The target is Sporulation protein.

Target sequence: MTESIAELLAGLQVQRVRAGTGLRLELSGSVTVLVDSDFRLLAAGGVEHFYPQLGTGVSGGLAVLTGSRLTGAAVSPAGGLELAFDSGRRLVVPPDTAEHPWQIIGPDGPLFTAEPGGYLTG

Starting nanobody, numbered sequentially rather than by an antibody scheme: QVQLQESGGGLVQAGGSLRLSCTTSGFTTDKYFISWFRQAPGEEREFVGRILAAIGLTRYADSVKGRFTISRDNAKNTFYLQMNSLKTEDTAVYYCAALELLTDERYWGQGTQVTVSS

Predicted complex (target, then binder):
């Protein structure tokens, strides 16, 4: 399953970054990554932390991702998600025990859903 | 040039089975979805199911879940829609469609008629 996520996402381009109650990365191929829990954006200049459930501020610092291509993706044994971009940035979503920390959505519905406790469903 | 060609439609009695084929050509990678849609007379086109070619991940509409299965042949140029336990309400023109993930290009087949008689 984790290798399938890497194969799916590699090469896809970020077409839009939307922020609200969570992060929405709209990728080419009508693939969307949703992040509903806390996450970090790692870059050469440091680490930026995001807390979507506390509300605002998510969209401004993340707009830089638009136009980037994913170079890799990984799912940790505990169910966290890490995305690597061609800019050298990385987006890291830690696992969450209380809610769906992240999902990958296809054109006709979910492809992968991270469940509480690190379990993945497709 | 990407092309899709459906085949395998026909007349079948309710409770029976039928297998549709979608023959593909012109894809340069496996990064695409193949979706099946259907359209009955006077109705809008309805999603039936899809498969992600690269990894074989499938999803089905609730109305066909458990009865229809999507698969790919060993030569990787044909996708199948296996339709079991057919009902008269499954009567429609069935279309295969593709969406390439890297380019966002969409392609449609011409459709194949499935008629389920009581």
């Amino acid at each position: 399953m984790t290798e399938s996520i890497a194969e799916l996402l590699a090469g896809l381009q970020v077409q839009r970054v939307r922020a609200g109650t969570g992060l929405r990365l709209e990728l080419s191929g009508s693939v969307t990554v949703l992040v509903d829990s806390d996450f970090r954006l790692l870059a050469a200049g440091g680490v930026e932390h995001f807390y979507p459930q506390l509300g605002t501020g998510v969209s401004g610092g993340l707009a830089v991702l638009t136009g980037s291509r994913l170079t890799g993706a990984a799912v940790s044994p505990a169910g966290g998600l890490e995305l690597a971009f061609d800019s050298g940035r990385r987006l890291v979503v830690p696992p969450d025990t209380a809610e769906h920390p992240w999902q990958i959505i296809g054109p006709d519905g979910p492809l992968f859903t991270a469940e509480p406790g690190g379990y993945l469903t497709g | 040039q990407v092309q899709l060609q459906e085949s395998g439609g026909g007349l079948v009695q309710a409770g029976g089975s039928l297998r549709l084929s979608c023959t593909t050509s012109g894809f340069t990678t496996d990064k695409y979805f193949i979706s099946w849609f259907r359209q009955a007379p006077g109705e809008e086109r309805e999603f039936v199911g899809r498969i992600l070619a690269a990894i074989g991940l499938t999803r089905y509409a609730d109305s066909v879940k458990g009865r229809f299965t999507i698969s790919r042949d060993n030569a990787k140029n044909t996708f199948y829609l296996q339709m079991n336990s057919l009902k008269t309400e499954d009567t429609a023109v069935y279309y295969c469609a593709a969406l390439e993930l890297l380019t966002d290009e969409r392609y449609w087949g011409q459709g194949t008629q499935v008629t389920v008689s009581s």

All structures and binding outcomes described here are computed, not measured.

The first design makes the substitution L52Y in the binder's CDR2, where Leu52 rests against target Leu8. Once this variant is adopted, the binder is predicted to bind far more tightly, and it becomes the current lead. Tyr52 keeps the Leu8 contact and also packs against and hydrogen-bonds to target Glu7, while binder Lys31 gains a salt bridge to the same glutamate. The larger ring probably covers this target helix better than leucine does.

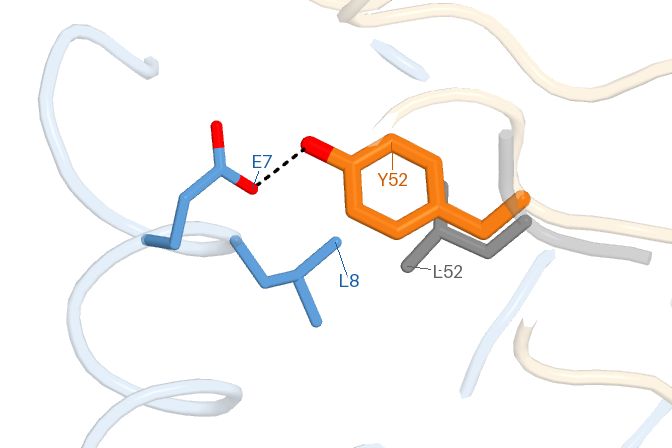
L52Y beside target Glu7 and Leu8, with the old side chain in gray, the new one in orange and target residues in blue. The close-ups each come from a single predicted structure, whose polar contacts are dashed; the description keeps to bonds found in a majority of the models.

The next design carries L99Q in CDR3, where Leu99 lies against target Gly29 and Pro107. The variant loses much of its predicted affinity, and the current lead stands. No reliable bound structure emerges, but a polar amide plausibly suits these loop residues poorly, since neither offers a side chain for hydrogen bonding.

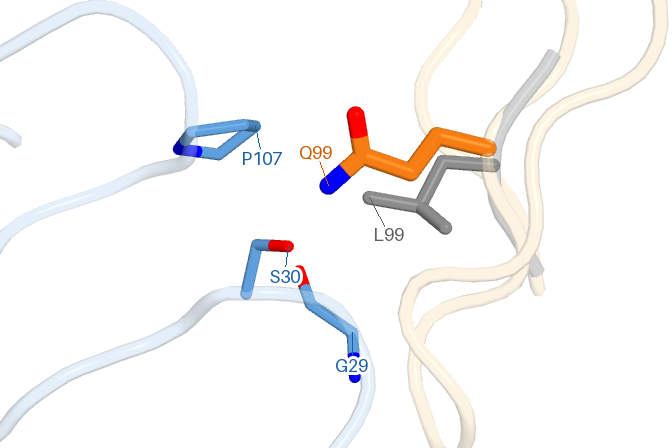
L99Q overlaid on the earlier design's pose, near target Gly29, Ser30 and Pro107.

L99I replaces the same leucine, next to target Gly29 and Pro107, with its isomer. Modeling suggests that this greatly loosens binding relative to the current lead, so Leu99 stays. The variant cannot be placed with confidence. Because isoleucine is just as nonpolar but branches closer to the backbone, shape appears to matter here as well as hydrophobicity.

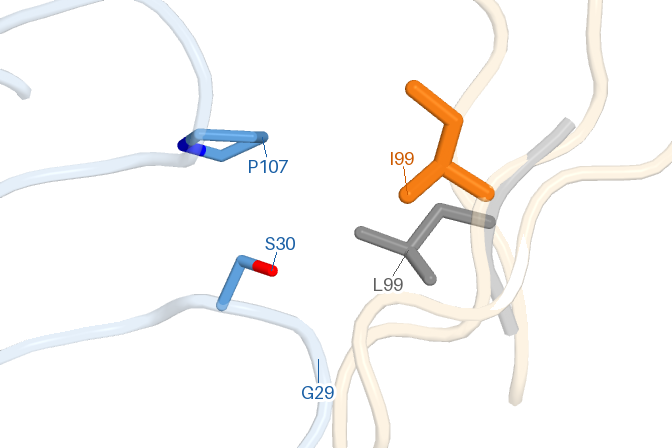
L99I superimposed on the earlier pose, with target Gly29, Ser30 and Pro107.

Y52W and L99T come together, changing the tyrosine that meets target Glu7 and Leu8 and the leucine that meets target Gly29 and Pro107. The pair leaves the binder's predicted hold much looser and is dropped. The new contacts are uncertain, and neither substitution can be singled out. Tryptophan may be too bulky, while threonine is both polar and branched near the backbone.

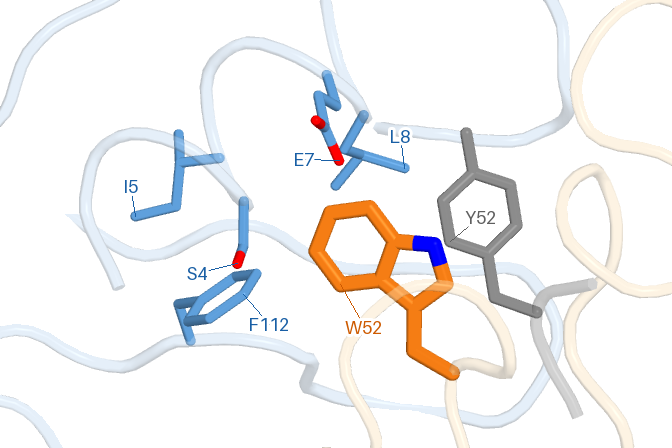
Y52W with target Ser4, Ile5, Glu7, Leu8 and Phe112.

L101K alters a CDR3 leucine that contacts target Leu12 and Gly29 and uses its backbone to hydrogen-bond with target Ser28 and Gly29. Binding drops sharply, according to the model, and Leu101 is retained. There is no dependable pose to inspect, though burying a charge against this largely nonpolar patch is likely to be costly.

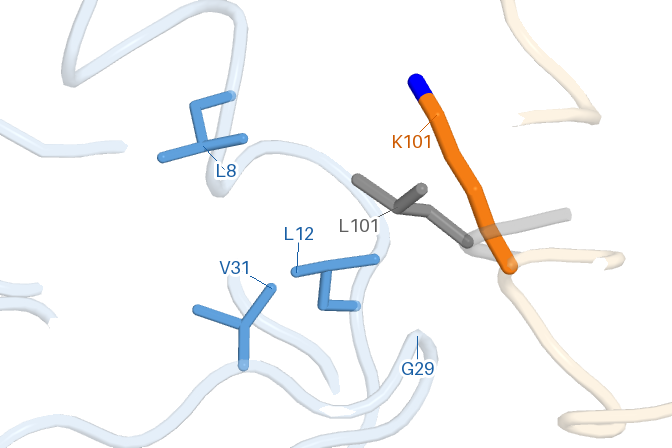
L101K with target Leu8, Leu12, Gly29 and Val31.

Another design pairs D30S with Y52F. Asp30, in CDR1, has no consistent contact with the target, whereas Tyr52 lies on target Glu7 and Leu8 and hydrogen-bonds to the former. With both substitutions in place, the binder is expected to bind more loosely, and neither is kept. Phe52 holds only Leu8, and Ser30 grazes Glu7. Binder Ala54 and Ile55 now meet Glu7, but its salt bridge to Lys31 disappears. The lost polar interactions may explain the decline, although the two substitutions are not separated here.

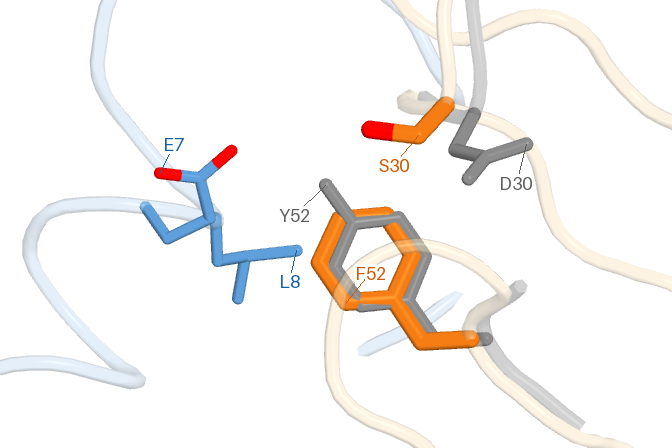
Y52F and D30S with target Glu7 and Leu8.

F33R replaces a CDR1 phenylalanine that sits against target Val31 and Pro107. The variant suffers a large loss of predicted affinity and is set aside. Its position on the target is unresolved. A flexible, charged arginine is presumably a poor replacement for a flat ring on these nonpolar side chains.

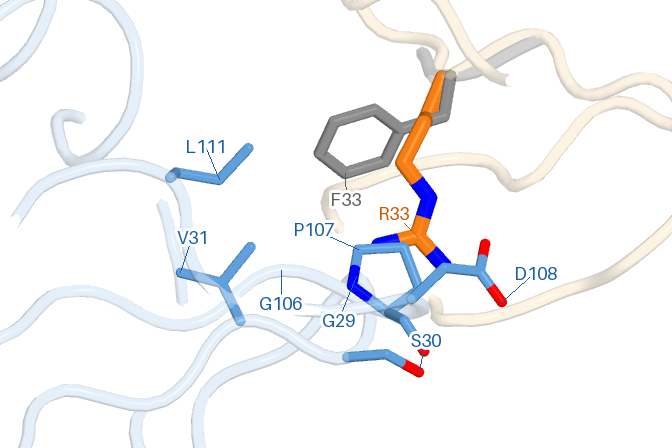
F33R overlaid on the earlier pose, near target residues including Val31, Pro107, Asp108 and Leu111.

Y52G and I55A shorten two CDR2 side chains along the target helix, where Tyr52 meets target Glu7 and Leu8 and Ile55 meets target Ser4. The calculation suggests that the pair loosens binding greatly, so the current lead is unchanged. No clear binding mode is found. Lost packing surface is a likely cause, and glycine may also make the loop more mobile, but each substitution's share is unknown.

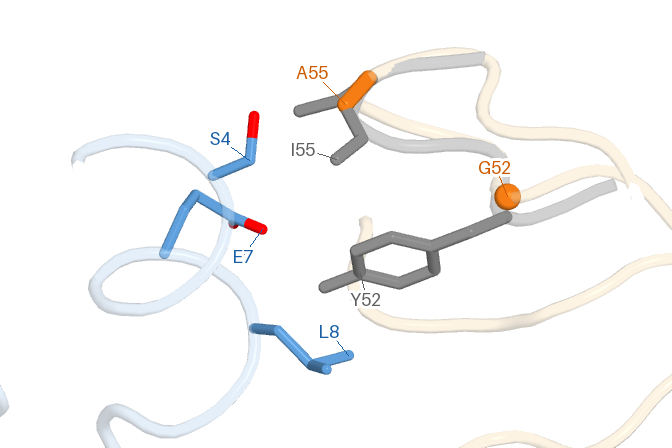
I55A and Y52G placed on the earlier pose, with target Ser4, Glu7 and Leu8.

K31I removes the CDR1 lysine that hydrogen-bonds to the target backbone at Glu7, Leu8 and Ala10 and forms a salt bridge with Glu7. It leaves the predicted hold tighter, and this design, carrying Ile31 and Tyr52, becomes the current lead. Ile31 itself makes no lasting contact. Instead the binder shifts, so that its Tyr32 packs against target Leu8 and Leu12 and hydrogen-bonds to the Leu8 backbone, while Tyr52 loses its hydrogen bond to target Glu7. The benefit seems to come indirectly, through the new pose.

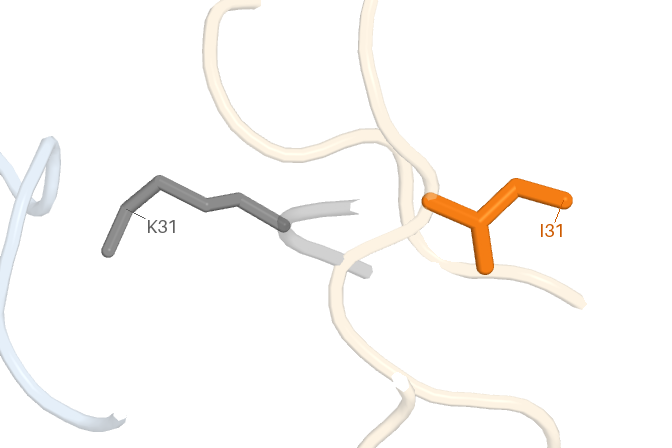
K31I, with the old binder superimposed on the new pose.

A54V enlarges a CDR2 alanine that only brushes target Glu7. Binding drops in the model, and the current lead keeps Ala54. Valine makes the same glancing contact, so the contacts do not explain the loss.

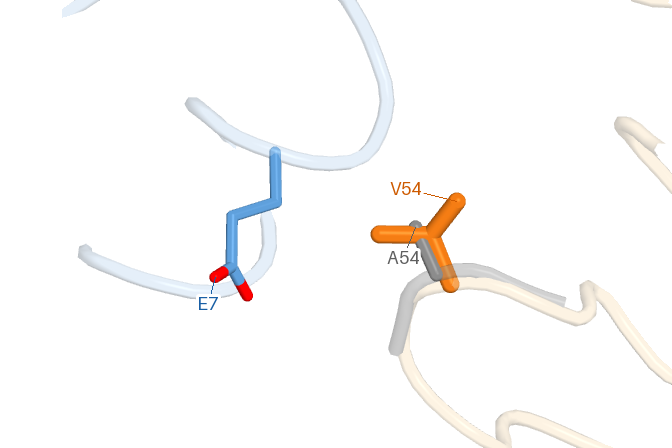
A54V beside target Glu7.

The following design combines I31K with A54V, changing an isoleucine with no stable target partner and the alanine at the edge of target Glu7. Once both are adopted, the binder is predicted to bind more tightly, and this becomes the current lead. Lys31 recovers its hydrogen bonds to the target backbone, and Val54 lightly touches target Glu7 and Leu8. Binder Tyr32 gives up its contacts, but Ile55 gains target Phe112, and the Leu101 backbone bonds to target Ser28 and Gly29.

This design differs from the earlier L52Y lead only by Val54. Valine therefore appears helpful alongside Lys31 and harmful alongside Ile31, perhaps because the two backgrounds sit differently on the target.

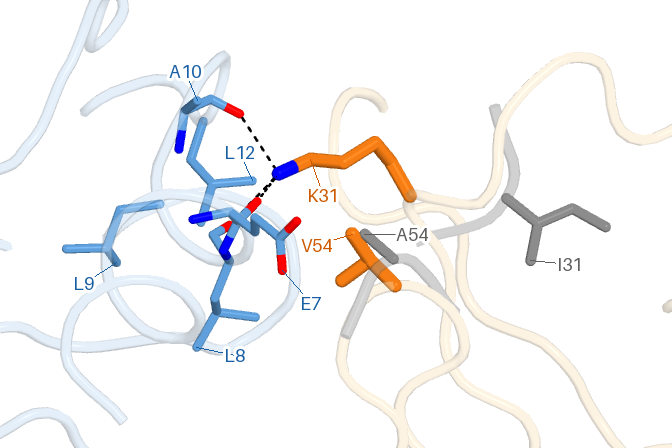
I31K and A54V with target Glu7, Leu8, Leu9, Ala10 and Leu12.

L99Q is now made in this background, where Leu99 contacts target Gly29. The variant loses a great deal of predicted affinity and is discarded. Again no trustworthy complex results, consistent with a need for leucine's nonpolar shape in either background.

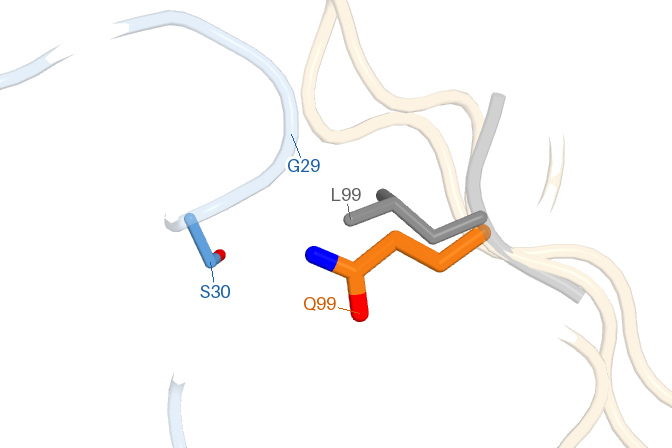
L99Q overlaid on the earlier pose, beside target Gly29 and Ser30.

I55F and L102I are introduced together. Ile55 rests on target Ser4 and Phe112, while Leu102, in CDR3, rests on target Gly11 and Leu12 and hydrogen-bonds through its backbone to target Arg69. The modeled complex suggests much looser binding than in the current lead, and the pair is rejected. Phe55 adds a contact with target Leu8, but Ile102 only skims its neighbors, and binder Arg59 loses its hydrogen bond to the backbone of target Leu111. Either substitution could be responsible.

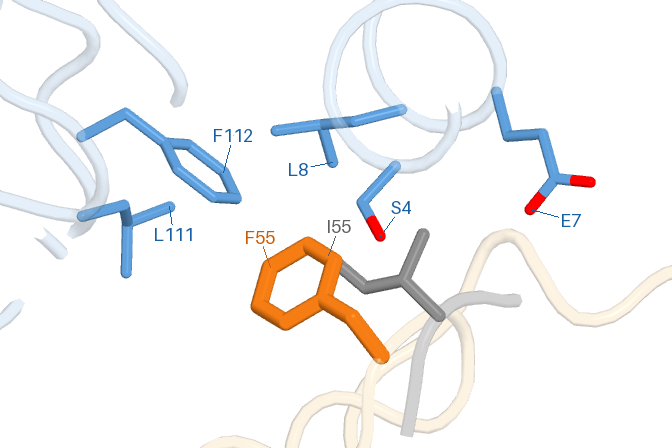
I55F with target Ser4, Glu7, Leu8, Leu111 and Phe112.

I55T and L101T put threonine in place of the isoleucine on target Ser4 and Phe112 and the leucine at target Ser28 and Gly29. They leave the computed hold far looser and are not carried forward. Thr101 preserves the backbone hydrogen bonds and the Gly29 contact, whereas Thr55 loses Phe112. Binder Tyr52 and Arg59 also lose interactions with target Leu111. Reduced nonpolar coverage is a reasonable explanation, though it cannot be assigned to one position.

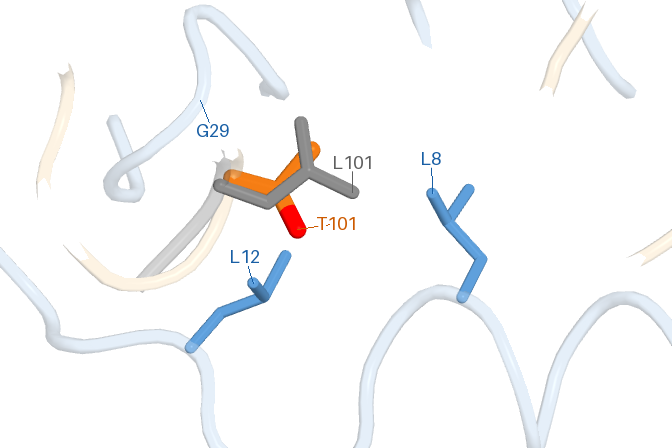
L101T with target Leu8, Leu12 and Gly29.

I55F next appears alone, replacing the isoleucine that contacts target Ser4 and Phe112. Predicted binding falls steeply, so Ile55 stays. Phe55 reaches both of those residues, but Tyr52 no longer packs against target Leu111, Arg59 loses its bond to that residue's backbone, and Leu102 leaves target Leu12. The bulky ring may disturb how the rest of the binder sits, which could also account for the result of pairing it with L102I.

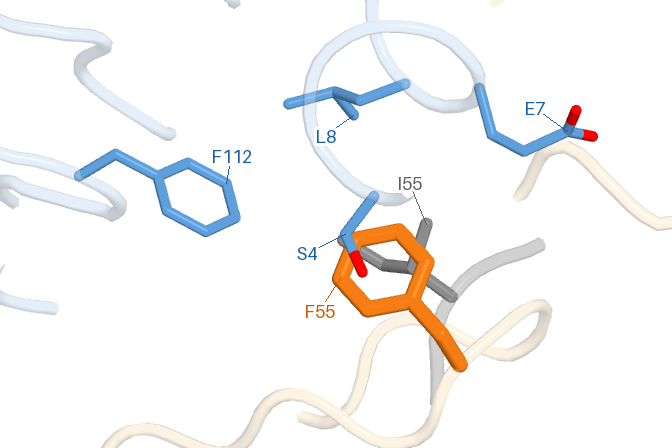
I55F with target Ser4, Glu7, Leu8 and Phe112.

L102I alone changes the leucine that touches target Gly11 and Leu12 and bonds through its backbone to target Arg69. With this substitution, the binder is expected to bind about as before, and the current lead remains. Ile102 retains only the Gly11 contact, which suggests that the other interactions at this position contribute little.

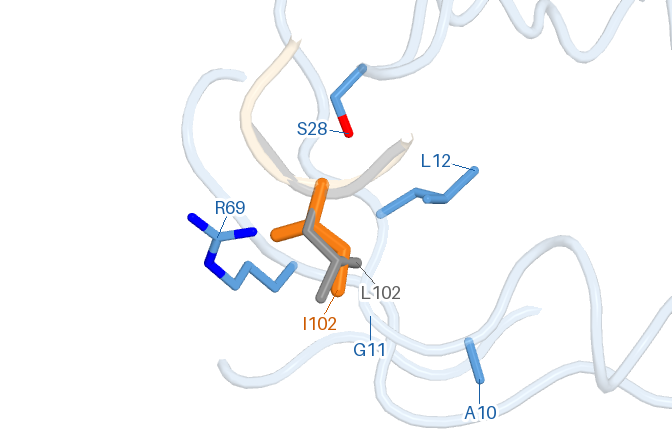
L102I with target Ala10, Gly11, Leu12, Ser28 and Arg69.

I55F is then paired with L99Q, altering the side chains that meet target Ser4 and Phe112 and target Gly29, respectively. The variant loses predicted affinity by a wide margin and is not kept. Its contacts cannot be assigned reliably, but each substitution is unfavorable alone, and there is no sign that one compensates for the other.

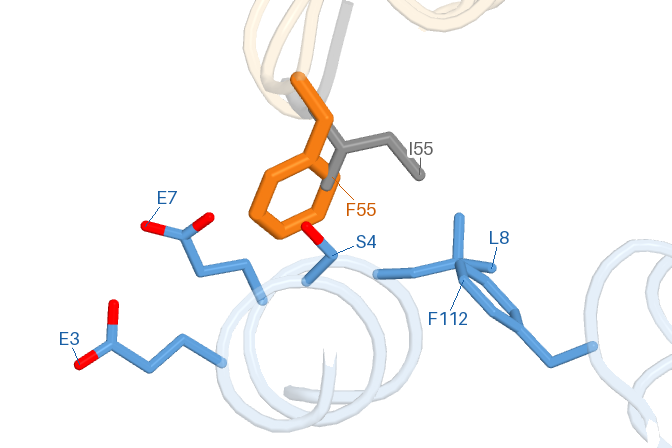
I55F placed on the earlier pose, with target Glu3, Ser4, Glu7, Leu8 and Phe112.

Y52F removes the hydroxyl from Tyr52, which in the current lead lies against target Leu8 and Leu111. The modeled complex suggests essentially unchanged binding, and Tyr52 is retained. Phe52 keeps both contacts and adds target Pro107, while binder Val54 settles against Leu8. The ring seems to matter more than the hydroxyl here. The earlier loss with D30S and Y52F may reflect Ser30, or the hydrogen bond to target Glu7 that tyrosine makes in that background.

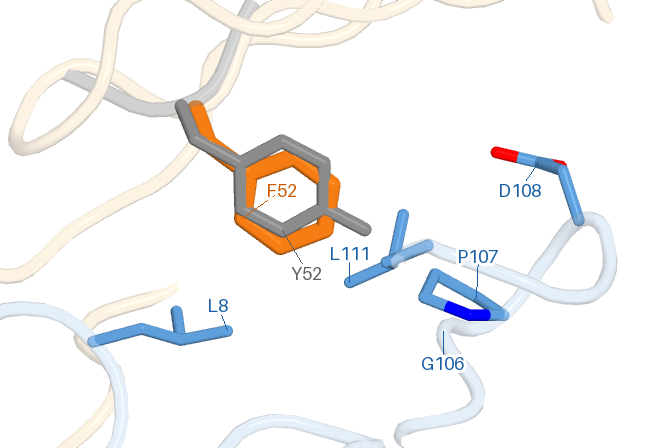
Y52F with target Leu8, Gly106, Pro107, Asp108 and Leu111.

The best design overall carries L52Y and A54V, with the original Lys31 restored. It is predicted to bind far better than the starting nanobody, and its interface is modeled with confidence.

Final sequence: QVQLQESGGGLVQAGGSLRLSCTTSGFTTDKYFISWFRQAPGEEREFVGRIYAVIGLTRYADSVKGRFTISRDNAKNTFYLQMNSLKTEDTAVYYCAALELLTDERYWGQGTQVTVSS

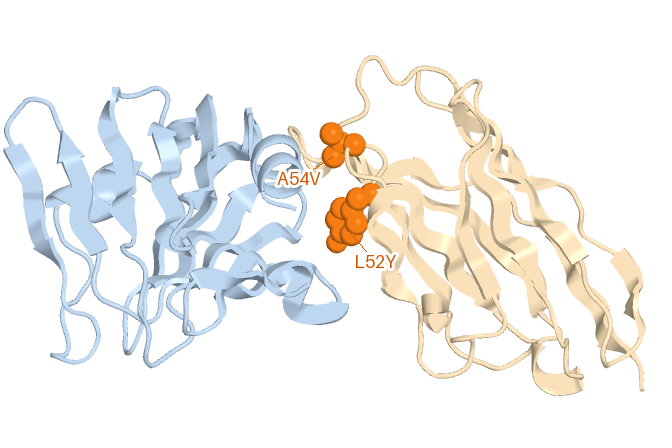
The final complex, with the target in pale blue, the binder in pale orange and side chains that differ from the start as orange spheres.

Against this target, the predictions favor closely fitted nonpolar side chains supported by hydrogen bonds to the target backbone. Binder position 52 does best with tyrosine or phenylalanine over target Leu8 and Leu111. Position 55 favors isoleucine against target Ser4 and Phe112, position 33 phenylalanine against target Pro107, and positions 99 and 101 leucine around target Gly29. Position 102 accepts leucine or isoleucine. Lys31, which bonds to the target backbone at Glu7, Leu8 and Ala10, is favored in combination with Val54, so these positions are best chosen together.

The modeled interface also includes binder Phe47 and Arg50 at target Asp108, Leu57 and Arg59 at target Leu111, and Asp104 at target Gln15, although no substitution tests them. The predictions argue against positive charge at 33 or 101, glutamine or even isoleucine at 99, phenylalanine at 55, and paired replacements with smaller residues at 52 and 55 or at 55 and 101.